# Designing an antibody Fv against a Nif11 domain-containing protein

The target was a Nif11 domain-containing protein from Pseudomonadota, possibly a single domain of it: MSIKEIKAFAEKAKADPALAEKLKTCEKVRDILALIKESGFSVIEDALYPPNEPQFSKDQLSPKMAKALLPA

The starting Fv, numbered sequentially along each chain: VH: QVQLVQSGAEVKKPGASVKLSCKASGYTFTDHYMHWVRQAPGQSLEWLGWIRPEDGETQYSQKFQDRVTITRDTSARTSYMELSSLRSGDTAVYFCARLIGYSIYGGFDYWGKGTLVTVSS VL: DIQMTQSPDSLAVSLGERATINCKSSQSYDDDDDGYAFYAWYQQKPGQPPKVLIYWDDNRYSGVPDRFSASGSGTDFTLTISSLQAADVAVYYCHQSIDGTWTFGQGTKVEIK

Computed backbone of the complex, before any changes:
């Protein structure tokens, strides 16, 4: 499964301002999946859910994507 | 494998209450919201409400909030839906459905087979 | 108070042709700080519960054929079946979630012409 890949992407985005900005502006979950794949990580659609723990921090995501991907 | 097993068909008179059950297996029960949705014969789907199994928090459809109660028993991995003051318009198949992910948004990836409730005089 | 209206109510399409189902919400919150709407699409065959096709607006659920896709923004969303198959004969529902509440469209019946 792609949980390790998603964690690695989230860490790379913290360290790369251009990637962080692209991630922050995603307004569809499919755009986040595309960005992860474009960044060289292997991910399948179901890998973003359901994690026992969030893979992203709230400040990495747009408000809409935070509602989709993070606990309420 | 994920499975939602619902209780059997019910026949009720107007004014009565019904309490339906939905037993979950194949996943961590407290990781997913449980929704209840009904479908009258030949009609569209109608959302009743959800429960967060971890703490029992609920939200109900405005149409049903005075008559519906959704609960759960985490040790039994079971959600319950009770509808009171039944009327003939409540005749429907009642589904439980699991929400994708652990937020309150998304879609319902696993559904029970439904429980027919018939309300007749 | 949100209403979801699908069009058409029924649709007949030749095998291998494109089927298009539209869904319109009476209200959108996509850019609203106080609320955000998410769309999903379901297929339902007689005597069965619905099956999710698309969720989070345009994400195809695992195992759903790639001939199913969705797009849209604001109040207008579309489900497309790019090449209709016999197995696609069903009723299709859109639904929208806003701030934890959920509303389904009235359904669209898809048949073989």
């Amino acid at each position: 499964m792609s949980i390790k890949e998603i964690k690695a992407f989230a860490e790379k985005a913290k360290a790369d301002p251009a990637l962080a900005e692209k991630l922050k502006t995603c307004e569809k979950v499919r755009d986040i999946l595309a960005l992860i794949k474009e960044s060289g990580f292997s991910v399948i659609e179901d890998a973003l859910y359901p994690p026992n723990e969030p893979q992203f921090s709230k400040d990495q995501l747009s408000p809409k994507m935070a509602k989709a991907l993070l606990p309420a | 494998q994920v499975q939602l097993v619902q209780s059997g068909a019910e026949v009720k008179k107007p004014g009565a209450s019904v309490k339906l059950s939905c037993k979950a297996s194949g996943y961590t029960f407290t990781d997913h919201y449980m929704h209840w949705v009904r479908q009258a014969p030949g009609q569209s789907l109608e959302w009743l409400g959800w429960i967060r199994p971890e703490d029992g928090e609920t939200q109900y459809s405005q149409k049903f909030q005075d008559r519906v109660t959704i609960t759960r028993d985490t040790s039994a991995r079971t959600s319950y839906m009770e509808l009171s003051s039944l009327r003939s318009g409540d005749t429907a198949v009642y589904f439980c459905a699991r929400l994708i992910g652990y937020s309150i948004y998304g879609g319902f990836d696993y559904w029970g087979k439904g429980t027919l409730v018939t309300v007749s005089s | 108070d949100i209403q979801m209206t699908q069009s058409p109510d029924s649709l007949a399409v030749s095998l291998g042709e494109r089927a298009t189902i539209n869904c319109k919400s009476s209200q959108s919150y996509d850019d609203d700080d106080d609320g955000y709407a998410f769309y999903a699409w379901y297929q339902q065959k007689p005597g069965q519960p619905p099956k999710v096709l698309i969720y989070w607006d345009d994400n195809r659920y695992s195992g759903v054929p790639d001939r199913f896709s969705a797009s849209g923004s604001g109040t207008d969303f579309t489900l497309t079946i790019s090449s209709l198959q016999a197995a696609d004969v069903a009723v299709y529902y859109c639904h929208q979630s806003i701030d934890g509440t959920w509303t389904f469209g009235q359904g669209t019946k898809v048949e073989i012409k």

All structures and effects on binding described here were computed with a model, not measured.

## CDR-L1, CDR-H3 and their surroundings

The first mutant changed VL F to S at position 38 and VL R to Y at position 60. It ranked far worse than the starting design, which remained the reference. VL F38, in CDR-L1, had rested against target K64, K67 and A68, while VL R60 only grazed target E45. The model found no reliable placement for the mutant. Serine probably could not cover the lysines' hydrocarbon stems as a phenyl ring did, although neither change was tested alone.

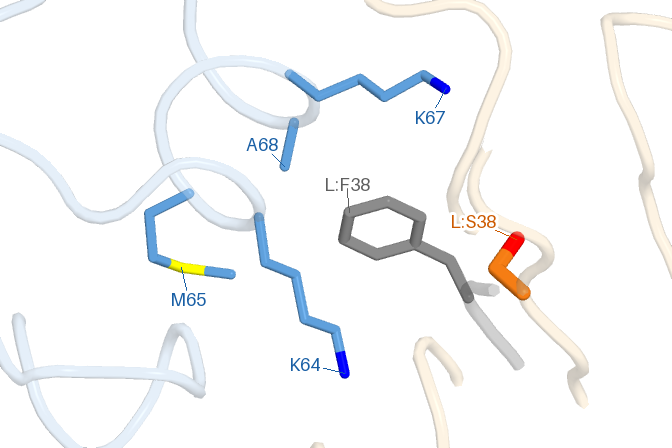
VL F to S at position 38 beside target K64, K67 and A68, with the old side chain gray, the new one orange and target residues blue. The close-ups each come from a single predicted structure, whose polar contacts are dashed; some don't hold up in repeat predictions, and the text doesn't count them.

Changing VH I to L at position 100 and VH Y to M at position 102, both in CDR-H3, left predicted affinity about the same. Leucine retained the packing against target Y49. Methionine kept target P51, P54 and P71 and added E53, but gave up P50, L70 and tyrosine's hydrogen bond to the L69 backbone. A flexible hydrophobic side chain apparently sufficed on this proline-rich surface. Neither change was kept.

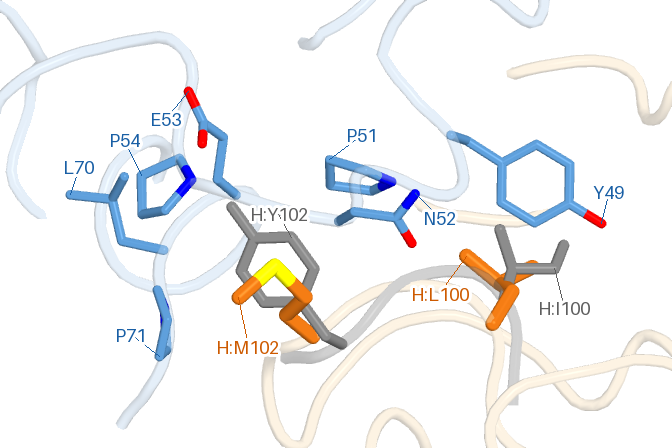
VH Y to M at position 102 and I to L at position 100, with target Y49, P51, P54 and P71.

With VH I to A at position 100 and VH Y to R at position 105, the Fv was far less likely to bind, by the model. The original residues had leaned on target Y49 and K67, respectively, and the mutant's pose was uncertain. Arginine may have been repelled by the lysine, while alanine offered less packing surface.

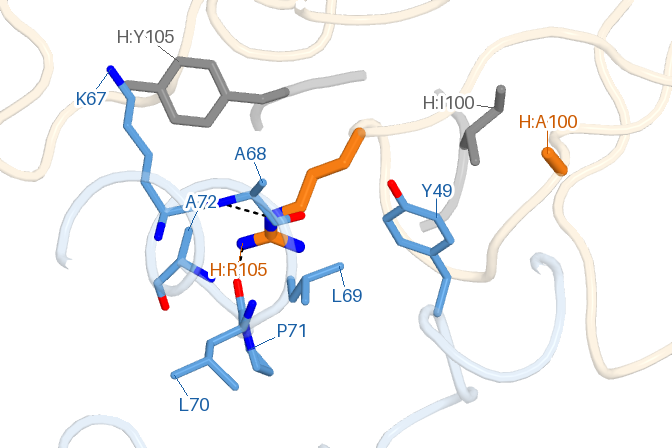
VH Y to R at position 105 and I to A at position 100, near target K67 and Y49.

The next mutant, VH I to S at position 100 with VL Y to N at position 61, ranked about level with the reference and was not adopted. Serine scarcely reached target Y49, and VL Y61's faint contacts with target E45 and Y49 disappeared. VH Y102 also lost part of its hold. A new hydrogen bond from VL N59 to target E45 and a salt bridge from VL D99 to target K67 may have compensated. Tolerance of serine here suggested that arginine had been the previous mutant's larger problem.

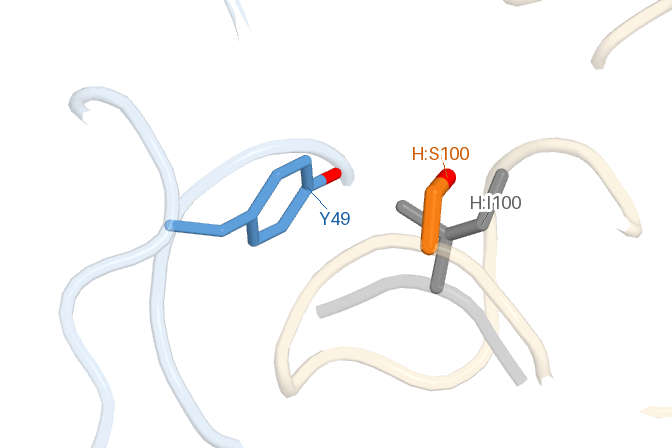
VH I to S at position 100, next to target Y49.

Predicted affinity was also little changed by VH G to L at position 101 with VL Y to F at position 55, so the reference stood. Glycine had brushed target Y49, whereas leucine brushed target P50 and A68. Framework residue VL 55 stopped packing against target Y49, as did VH I100, suggesting that these particular contacts were dispensable.

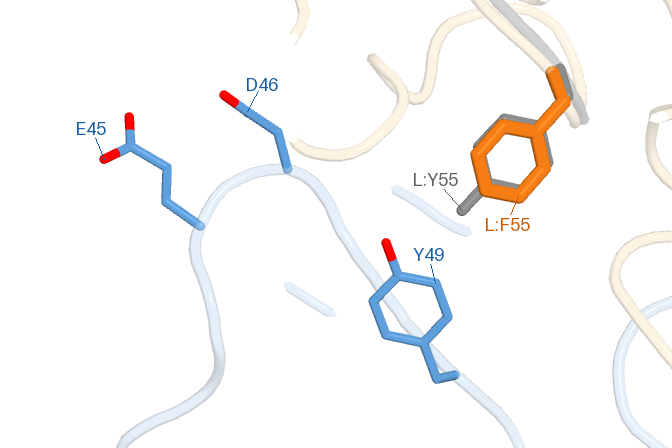
VL Y to F at position 55, with target E45, D46 and Y49.

Combining VH Y to W at position 33 with VH Y to F at position 105 lowered predicted affinity. VH Y33, in CDR-H1, had only skimmed target A72, while VH Y105 lay against target K67. No dependable pose emerged to show whether the bulkier tryptophan or the missing hydroxyl mattered more.

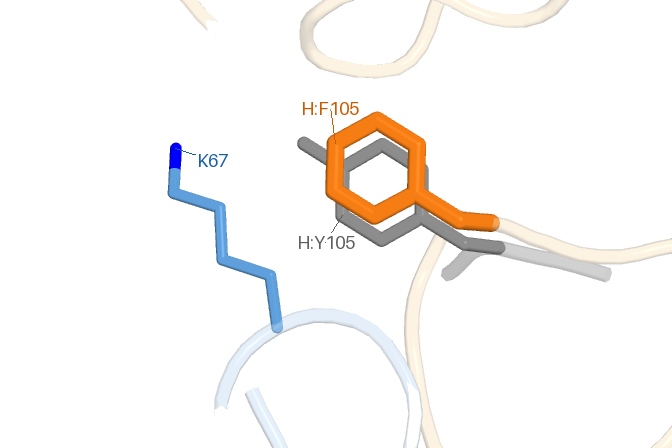
VH Y to F at position 105, beside target K67.

## The VL loops facing target K28, R30 and K64

A mutant carrying VL F to S at position 38 and VL D to R at position 57 ranked far worse. It lacked both the ring that had covered target K64, K67 and A68 and the CDR-L2 aspartate that had formed salt bridges with target K28 and K64. Its placement was unreliable, but a positive charge between those lysines would plausibly turn attraction into repulsion.

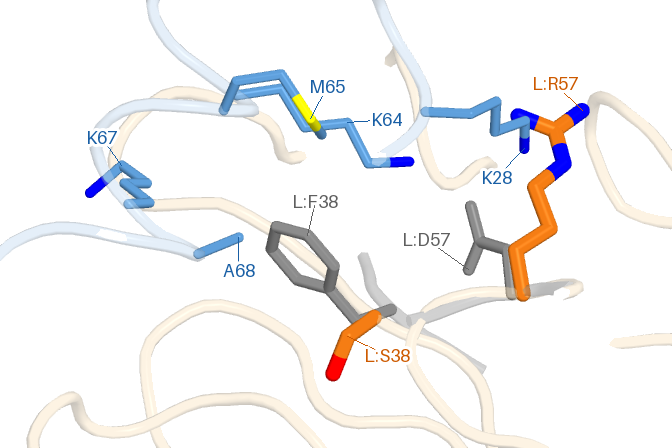
VL D to R at position 57 and F to S at position 38, laid onto the reference pose near target K28, K64, K67 and A68.

VL D to S at position 30, together with VL F to W at position 38, made binding less likely, by the model. The aspartate had paired with target K64, which the phenylalanine also touched. The new contacts could not be trusted. Serine removed a complementary charge, and tryptophan may have been too large to sit against the target helix.

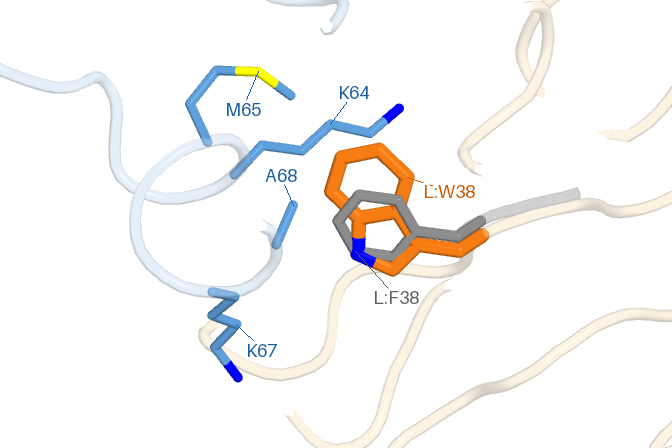
VL F to W at position 38, with target K64, M65, K67 and A68.

For VH H to F at position 32 plus VL D to V at position 58, predicted affinity was much lower. VH H32 had made no consistent contact, whereas VL D58 had sat against target R30. The mutant had no convincing pose. Losing a negative charge beside arginine was a plausible cause, though an effect of the VH change on loop shape could not be excluded.

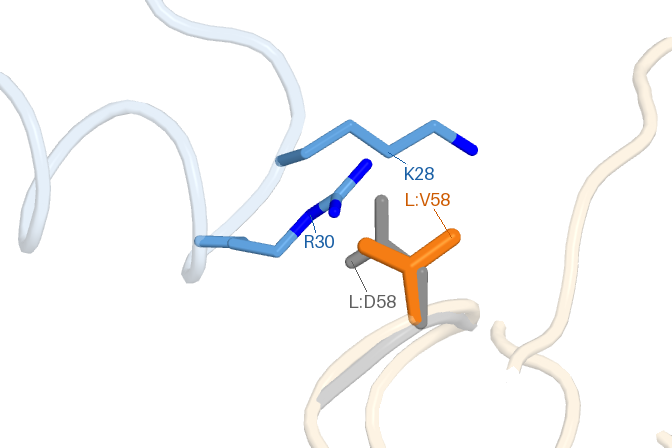
VL D to V at position 58, overlaid on the reference pose beside target K28 and R30.

The mutant with VH I to E at position 104 and VL N to L at position 59 ranked better and became the reference. Glutamate packed against target A72, which isoleucine had hardly reached. Leucine gave up asparagine's contact with target V29 and its hydrogen bond to the R30 backbone, lying instead across target R30, L33 and E45. It may have suited the nonpolar surface formed by that leucine and the stems of its charged neighbors.

Elsewhere, VL Y55 traded target Y49 for packing and a hydrogen bond with E45, and VH Y102 lost target P54 and its bond to the L69 backbone. Neither change could take sole credit, and both were carried forward.

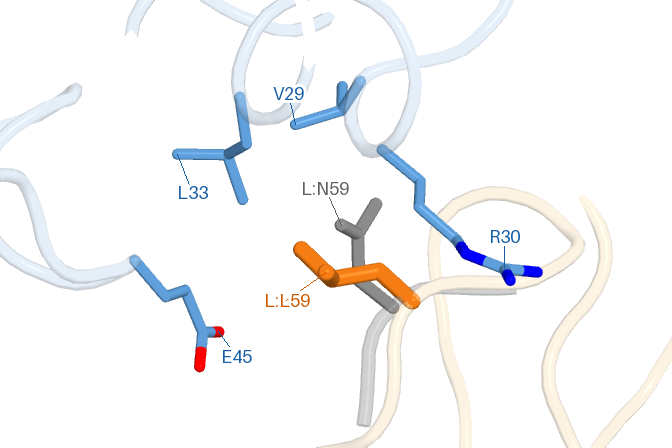
VL N to L at position 59, among target V29, R30, L33 and E45.

Against this reference, VH D to F at position 31 with VL D to I at position 57 ranked far worse. VH D31 had touched target P51, and VL D57 had still bridged target K28 and K64. The model could not place the mutant with confidence. Both arginine and isoleucine at VL 57 had now accompanied large drops, pointing to a need for the negative charge, although each came with a second change.

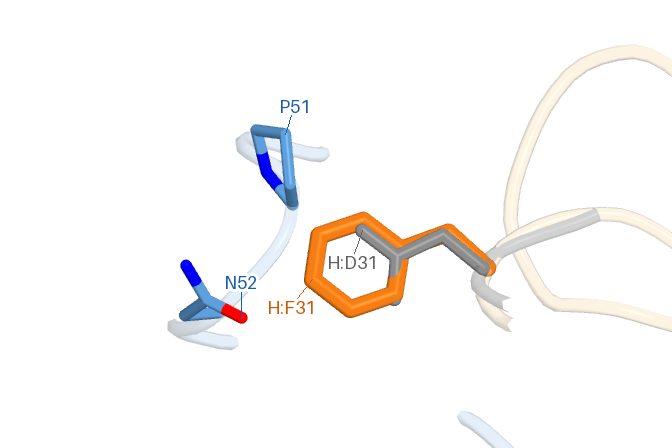
VH D to F at position 31, superimposed on the reference pose near target P51 and N52.

After VL F to Y at position 38 and VL D to E at position 58, the Fv was much less likely to bind, by the model. The old residues had met the target's K64 helix and R30, respectively, and no reliable pose showed what the new ones did. Since aromatic character and charge were both preserved, at least one site probably demanded a close fit, with little tolerance for an added hydroxyl or methylene.

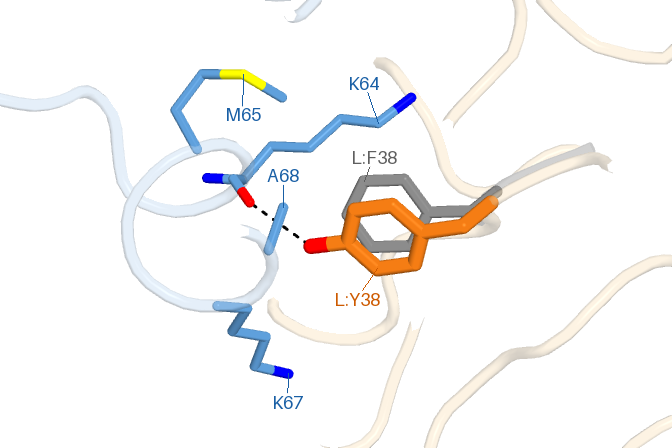
VL F to Y at position 38, facing target K64, K67 and A68.

## CDR-H3 on the target loops, with nearby VL aromatics

Pairing VH Y to L at position 102 with VL F to L at position 38 gave lower predicted affinity. VH 102 exchanged target Y49, P50 and P51 for N52, E53 and P54, keeping P71. VL L38 held target K64 and A68 but lost K67. The pose shifted, separating VL Y55 from target E45 and VL L59 from target L33. A new hydrogen bond from the VL G72 backbone to target K28 and a salt bridge from VL D99 to target K67 apparently did not make up the difference.

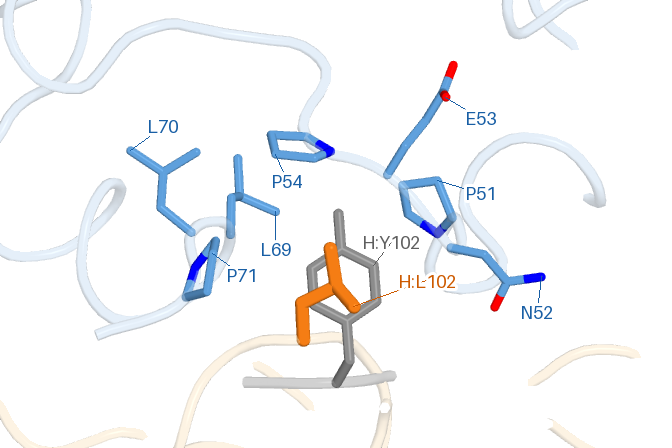
VH Y to L at position 102, with target N52, E53, P54 and P71.

VH S to N at position 103 and VL Y to F at position 61 left the ranking essentially unchanged and were not kept. Serine had hydrogen-bonded to the backbone of target A68, and asparagine also reached those of K67 and L70. VL Y55 regained target Y49, but VH E104 lost target A72 and VL 61 lost its slight touch on target E45. Extra hydrogen bonds may have bought little because they replaced bonds to water.

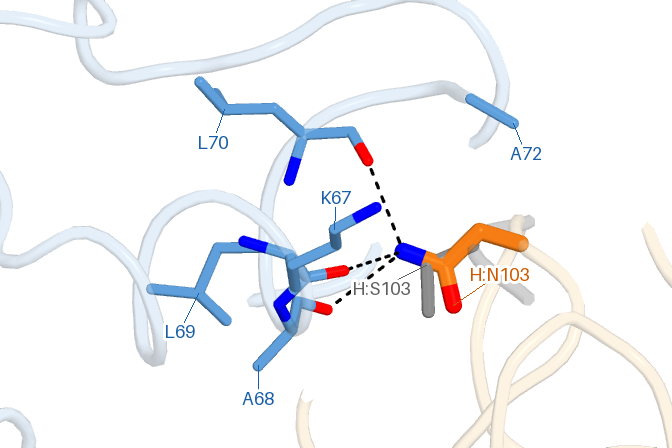
VH S to N at position 103, alongside target K67, A68 and L70.

Pairing VH Y to L at position 102 with VL Y to I at position 55 gave higher predicted affinity, and both changes entered the reference. Leucine packed against target E53 and P54 instead of Y49, P50, P51 and P71. Isoleucine dropped tyrosine's interactions with target E45 and only grazed Y49. These sparser contacts did not explain the gain. However, VH S103 now touched target L69 and VL W56 hydrogen-bonded to the target A68 backbone, so the smaller side chains may have let their neighbors settle in. The result also suggested that VL L38 had been the liability in the earlier pairing with VH L102.

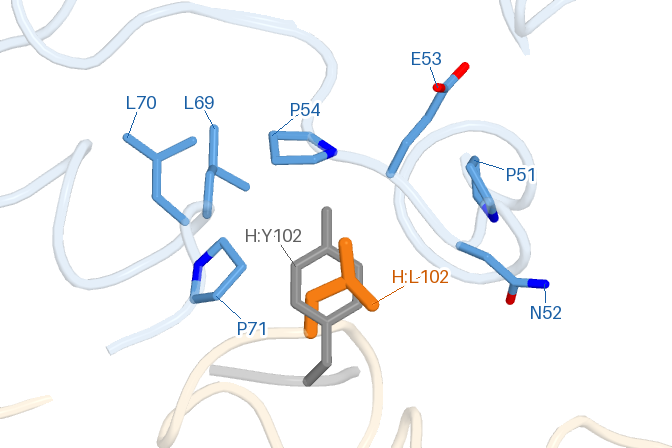
VH Y to L at position 102, near target P51, E53 and P54.

The mutant combining VH L to W at position 102 and VL W to V at position 56 ranked worse. The new VH tryptophan added target P51, N52 and P71 to leucine's contacts, and VL R60 gained a salt bridge with target E45. Valine kept target V29 and Y49 but lost A68, L69 and the backbone hydrogen bond, while VH S103 also lost target L69. Removing the VL indole, which could both span a broad patch and donate a hydrogen bond, probably outweighed the additions.

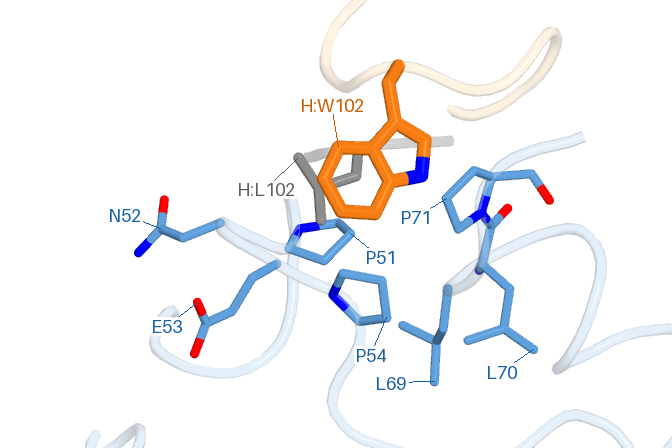
VH L to W at position 102, with target P51, N52, E53, P54 and P71.

## The whole interface

The best design carried VH Y to L at position 102, VH I to E at position 104, VL Y to I at position 55 and VL N to L at position 59. It ranked far better than the start, with a moderately confident predicted interface.

Its sequence: VH: QVQLVQSGAEVKKPGASVKLSCKASGYTFTDHYMHWVRQAPGQSLEWLGWIRPEDGETQYSQKFQDRVTITRDTSARTSYMELSSLRSGDTAVYFCARLIGLSEYGGFDYWGKGTLVTVSS VL: DIQMTQSPDSLAVSLGERATINCKSSQSYDDDDDGYAFYAWYQQKPGQPPKVLIIWDDLRYSGVPDRFSASGSGTDFTLTISSLQAADVAVYYCHQSIDGTWTFGQGTKVEIK

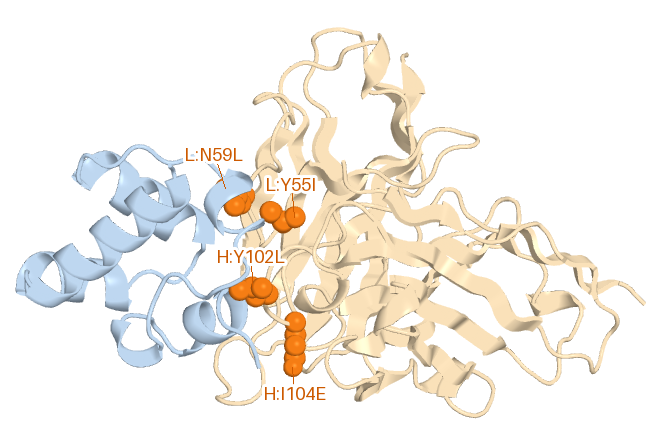
The final complex, with the target pale blue, the binder pale orange and side chains that differ from the start as orange spheres.

Because changes came in pairs, preferences at single positions remained inferences. The predictions favored aromatics on the target helix from P63 to L69: VL Y36, F38 and W56, and VH Y105. They also favored aspartates at VL 57 and 58, facing target K28, K64 and R30. Around this core, the preferred combination had leucine at VL 59 against target L33, leucine at VH 102 against target P54, glutamate at VH 104 beside target A72, and isoleucine at VL 55. Serine or asparagine at VH 103 supplied hydrogen bonding to the target backbone, while VH 100 and VL 61 appeared more forgiving.

The predictions argued against placing positive charge by the target's lysines, removing the CDR-L2 aspartates, shrinking VL W56, or replacing VL F38 or VH Y105, even with another aromatic.